Designing a minibinder against the autoproteolytic subunit of DNA polymerase V

The target is the autoproteolytic subunit of translesion error-prone DNA polymerase V from Comamonadaceae, or possibly one domain of it. The site of interest combines largely hydrophobic strands with more polar loops.

Target sequence: MHSVTPIADKPCILTLVPASVHAGFPSPAEDHVGKPLDLNDLLVTHPQATFMLSVAGDSMVEEGIDDRDIIVVNRAIKPRHGHIVVAILDGEFAVKKLYQRAGRVKLLAGNPTYPPIIPGDGQSLVVWGVVTSSITRFAI

Starting minibinder, 69 residues: QSQRERTRRFIELHDQFLELAERGPDEELREEFRRRLSAAVEALVSHNGEDAEKYLDQMEEVVERMRNQ

Computed backbone of the complex, before any changes:
């Protein structure tokens, strides 16, 4: 299930607490005033070229992208080797890691059960945009 | 048109939109384009060629209106 939603341009200012919490081992609390952070500045550097998509499947779990995540995609960033990208291969949208070295292009999964995708003769590959963030929402 | 041709057209229209959007402040046209773009992506992902072509045509109409501003 995939959809595209443009990023809103209204400020959403939240507090970034300057302490880190440990996932599984408690850390001391810091008595420090947090700094304001505009959520749009955190996630969006090019609002007109930035969109969100829903992710389907588990091919990128080792890169931190889970099924049903919402990814933030920026079309103004030039894709480079090692970027996570939304690519279109023969009309199919996919989220993969871009391998681009020595004139060779591959799409790599972030899950060892999936083989690399190497575009063959006559296949068209377009890197549509660079994934800059993934948002996992938990049940509440 | 094939799915390959539709996605190529989609990318070209989106690139034209981005170039034109830098020039003008007409937010209503930009919002209209984004709505059509979202619908086109849904149709392309689901391989609904008739809907994809319909929404691509609508995207093109908005780009033309932006170009004539």

All structures and outcomes here are computed from models of the interface, not measured. The starting design cannot be placed reliably on the target. Each variant is made from the best design so far and compared with it, and its mutations are dropped unless stated otherwise.

1. Q: What happens with F to S at position 17, in the binder's first helix, and S to L at position 38, in its second? Neither original residue has a reliable contact. A: The pair is computed to be unfavorable. The binder still lacks a settled position, so no contacts explain the result.

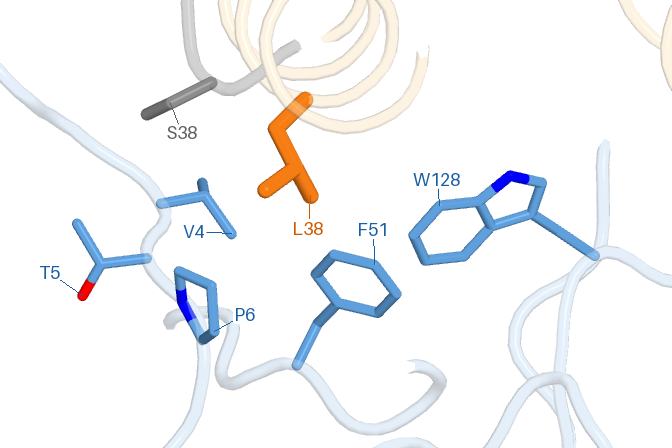
S to L at position 38, with the old side chain gray, the new one orange, and target V4, T5, P6, F51 and W128 blue. Dashes in these pictures mark polar contacts in a single prediction; the text follows the consensus of the predictions, so the two can differ.

2. Q: What about H to N at position 14, another first-helix residue with no assignable partner? A: Predicted binding is stronger, and the mutation is kept. The binder now has a defined position, with N14 lying against target R75 and hydrogen bonding to both it and target W128. The compact amide probably fits these partners better than the histidine ring.

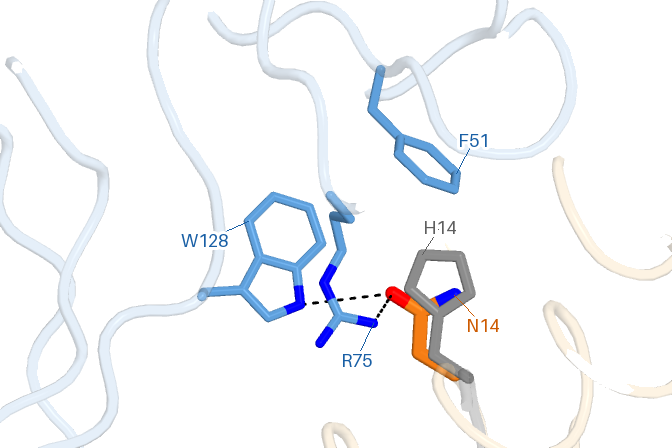
H to N at position 14, beside target F51, R75 and W128.

3. Q: Binder L20, in the first helix, makes no consistent target contact. Does L to F at position 20 matter? A: The modelled interface deteriorates. Phenylalanine finds no partner either, and binder N14 loses its hydrogen bond to target W128. The extra bulk may shift the helix.

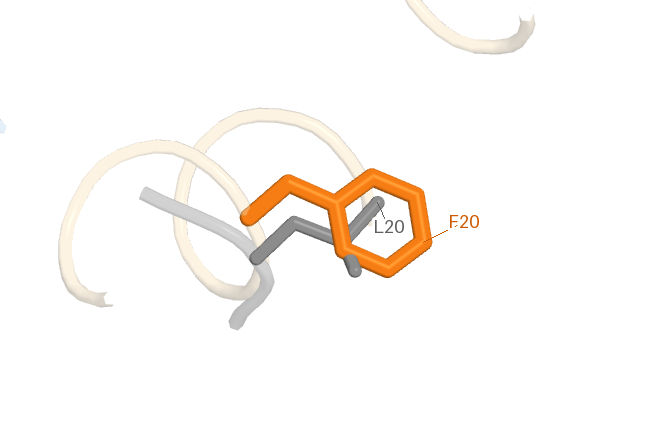
L to F at position 20, with no target residue near enough to show.

4. Q: In the first helix, N14 bonds to target R75 and W128, while A21 rests against target Q48. What follows from N to W at position 14 with A to I at position 21? A: Predicted binding is much weaker, and the binder's placement becomes uncertain. Lost hydrogen bonds or crowding at either position could be responsible.

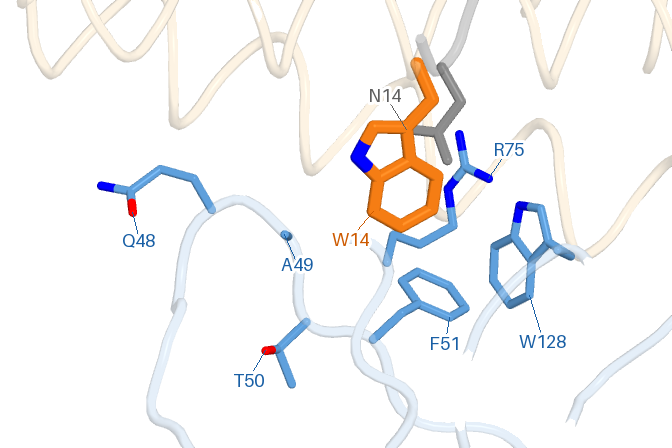
N to W at position 14, among target Q48, F51, R75 and W128.

5. Q: First-helix R4 forms a salt bridge with target D90, and second-helix V45 contacts target F93. How does R to H at position 4 with V to E at position 45 fare? A: The combination is computed to be highly unfavorable, leaving no dependable placement. It probably sacrifices the salt bridge and puts a charge against an aromatic ring, though the effects cannot be separated.

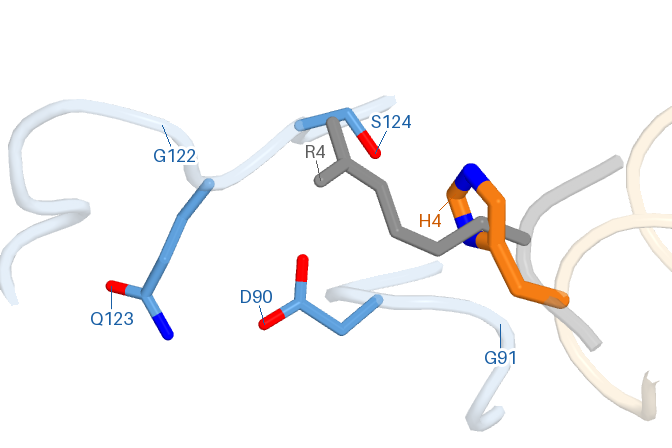
R to H at position 4, near target D90, G122 and S124.

6. Q: First-helix I11 nestles against target I88 and V126. What does I to V at position 11 do? A: The modelled interface improves, and valine is carried forward. Of those partners it retains only V126, while binder E31 comes near the like-charged target D9. These contacts do not explain the gain.

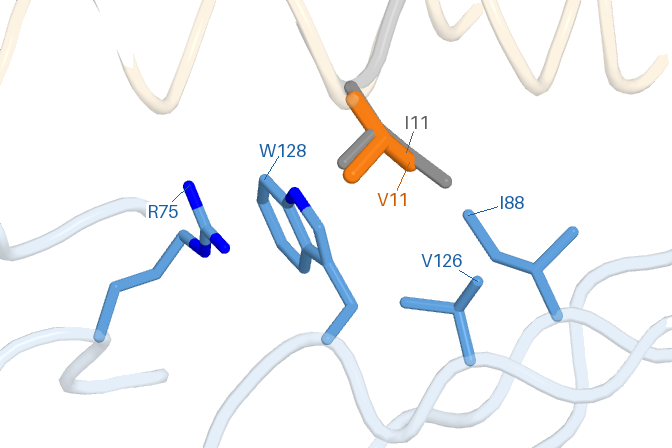
I to V at position 11, with target R75, I88, V126 and W128.

7. Q: Binder F17 now grazes target Q48. What is the effect of F to Y at position 17? A: Predicted binding is weaker. Tyrosine hydrogen bonds to the backbone of target Q48, and binder L37 gains contact with target W128, so the cause is unclear. Added contacts need not mean a better design.

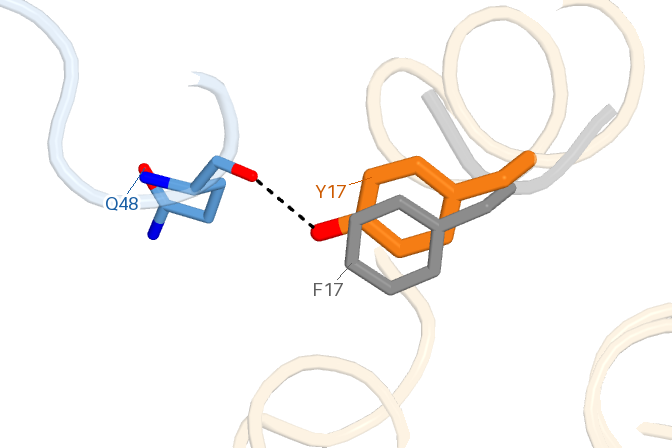
F to Y at position 17, next to target Q48.

8. Q: In the second helix, R30 leans on target Q48 and R35 brushes target V4. What comes of R to P at position 30 with R to L at position 35? A: The modelled interface deteriorates. Proline still meets target Q48, while leucine has no lasting contact. Proline may strain the helix, or the lost positive charges may matter, but neither mutation is tested alone.

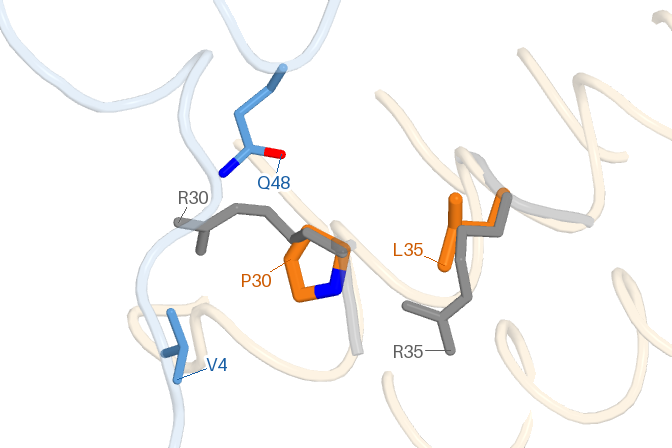
R to P at position 30 and R to L at position 35, with target V4 and Q48.

9. Q: Second-helix L37 sits against target F51. How does the design respond to L to A at position 37? A: Predicted binding is far weaker, and the binder no longer docks reliably. Alanine is probably too short to cover the aromatic ring, which suggests that this leucine is a hydrophobic anchor.

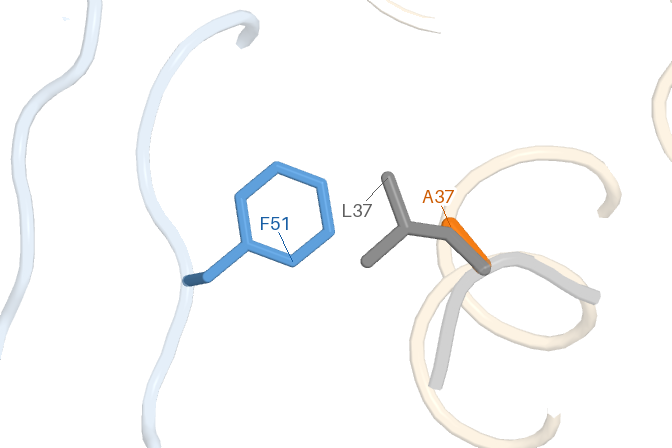
L to A at position 37, beside target F51.

10. Q: First-helix E12 has no regular partner, and second-helix V41 only skims target L53 and F93. What about E to D at position 12 with V to I at position 41? A: The pair is computed to be favorable, and both stay. I41 presses against target L53 and W128, binder R34 gains hydrogen bonds to the backbone of target Q48 and T50, and binder E31 is no longer close to target D9. Isoleucine plausibly fills the hydrophobic space better, although its share is not isolated.

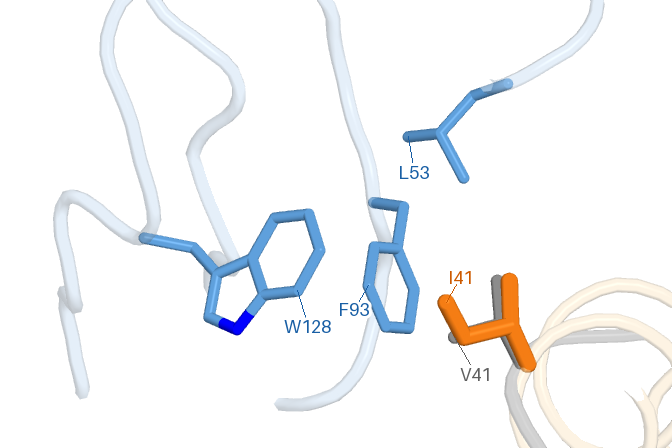
V to I at position 41, with target L53, F93 and W128.

11. Q: First-helix T7 lies against target I88 and G91. What does T to A at position 7 bring? A: Predicted binding is weaker. Alanine hardly reaches either residue, so threonine's branched side chain probably supplies useful bulk.

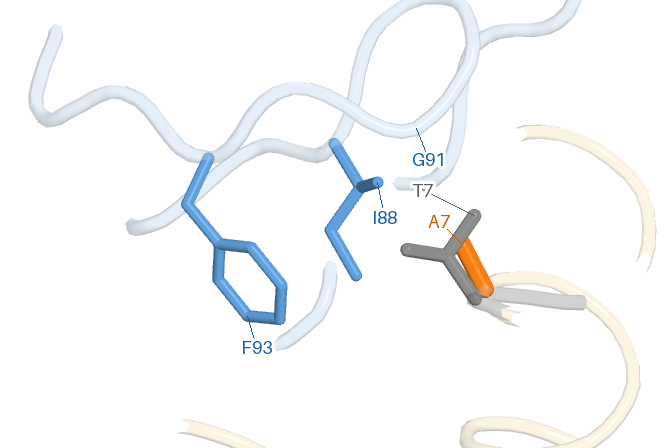
T to A at position 7, near target I88, G91 and F93.

12. Q: Early in the first helix, Q3 contacts target G91 and hydrogen bonds to its backbone. How does Q to Y at position 3 turn out? A: The modelled interface deteriorates sharply. Tyrosine touches target G91 and E92 without that bond, and binder T7 loses contact with target I88. The rigid ring seems less suited to this loop than a flexible amide.

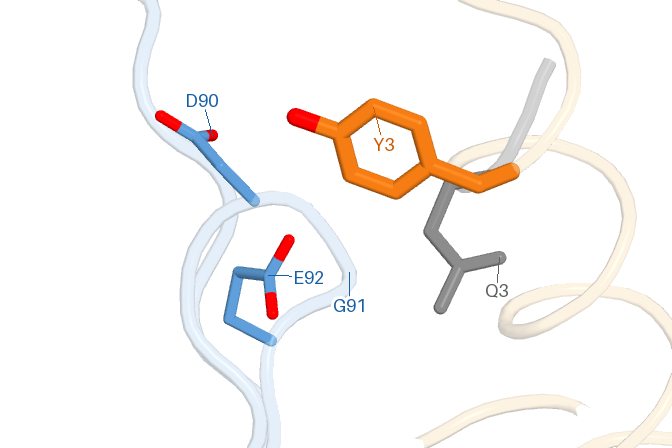
Q to Y at position 3, beside target D90, G91 and E92.

13. Q: Second-helix S38 has no persistent target contact. What results from S to Y at position 38? A: Predicted binding is stronger, and this variant becomes the best design so far. Tyrosine lies against target F51 and hydrogen bonds to the backbone of target M52. It likely spans a gap that serine cannot, using both its ring and its hydroxyl.

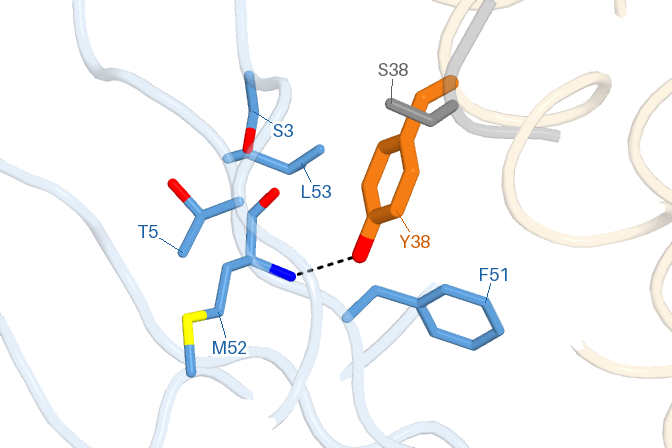
S to Y at position 38, with target F51, M52 and L53.

14. Q: Second-helix R34 contacts target F51 and bonds to the backbone of target Q48 and T50. What happens with R to W at position 34? A: The mutation is computed to be strongly unfavorable. Tryptophan keeps the contact with target F51 but loses the hydrogen bonds, and binder R4 no longer rests on target S124. Arginine's reach and its hydrogen-bond donors appear to be what matters.

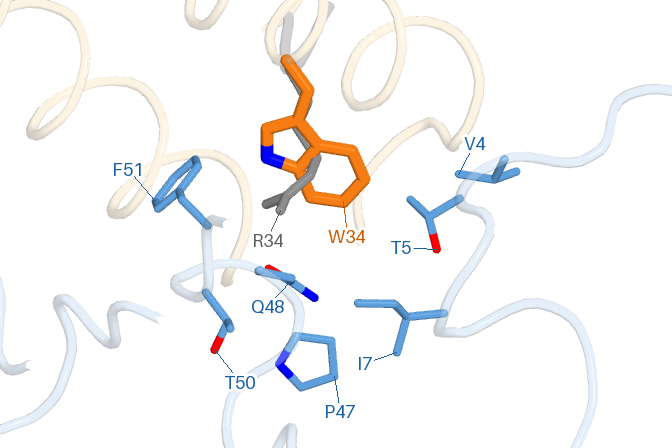
R to W at position 34, among target Q48, T50 and F51.

15. Q: Binder R30 now both touches and hydrogen bonds to target Q48. What about R to I at position 30? A: Predicted binding is about the same, and arginine stays. Isoleucine makes only a glancing contact with target Q48, suggesting that this hydrogen bond adds little.

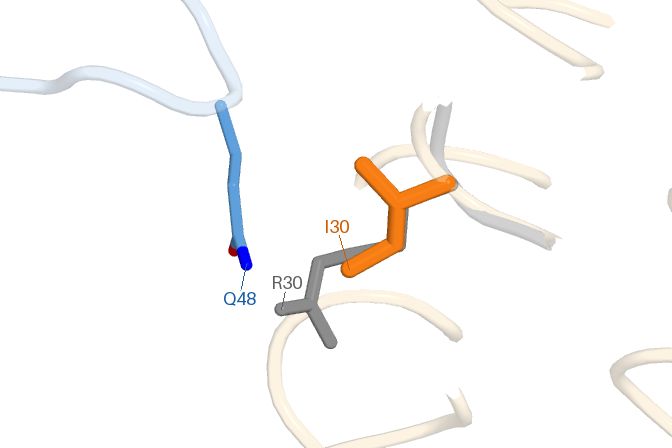
R to I at position 30, next to target Q48.

16. Q: First-helix A21 rests on target Q48. Where does A to L at position 21 lead? A: The modelled interface deteriorates greatly. Leucine still meets target Q48, but binder N14 now bonds to target R75 through its backbone instead of its side chain. The larger residue may wedge the helix out of place, which would also fit the earlier variant containing isoleucine here.

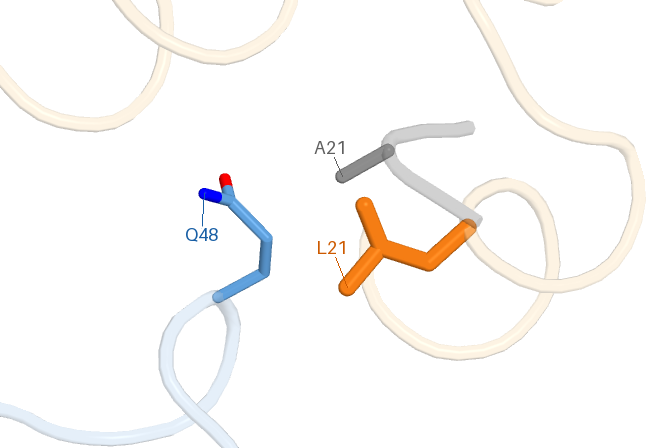
A to L at position 21, beside target Q48.

The best design overall is variant 13, which carries I to V at position 11, E to D at position 12, H to N at position 14, S to Y at position 38 and V to I at position 41. Its predicted binding is far stronger than that of the start, and its interface is modelled with confidence.

Final sequence: QSQRERTRRFVDLNDQFLELAERGPDEELREEFRRRLYAAIEALVSHNGEDAEKYLDQMEEVVERMRNQ

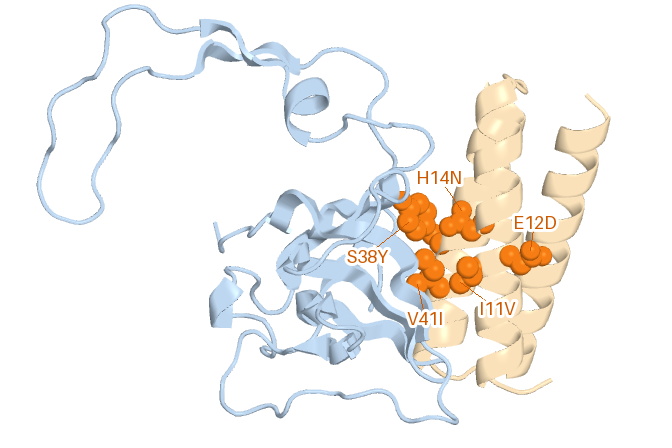
The whole final complex, with the target pale blue, the binder pale orange and the side chains that differ from the start as orange spheres.

What does this target want from a binder? Over its strands, the predictions favor hydrophobic cover: binder L37 and Y38 on target F51, I41 on target L53, V11 on target V126, and F10, L44 and V45 on target F93, with the branched T7 against target I88.

They also favor well-placed polar groups: a small amide at position 14 for target R75 and W128, and glutamine at 3, arginine at 34 and tyrosine at 38 for the target's backbone. Salt bridges join binder R4 to target D90 and binder D15 to target R75, though neither is tested in isolation.

The predictions argue against enlarging binder A21 or L20, trimming positions 7 or 37 to alanine, placing tyrosine at 17, and trading the hydrogen bonds at 3 or 34 for aromatic bulk.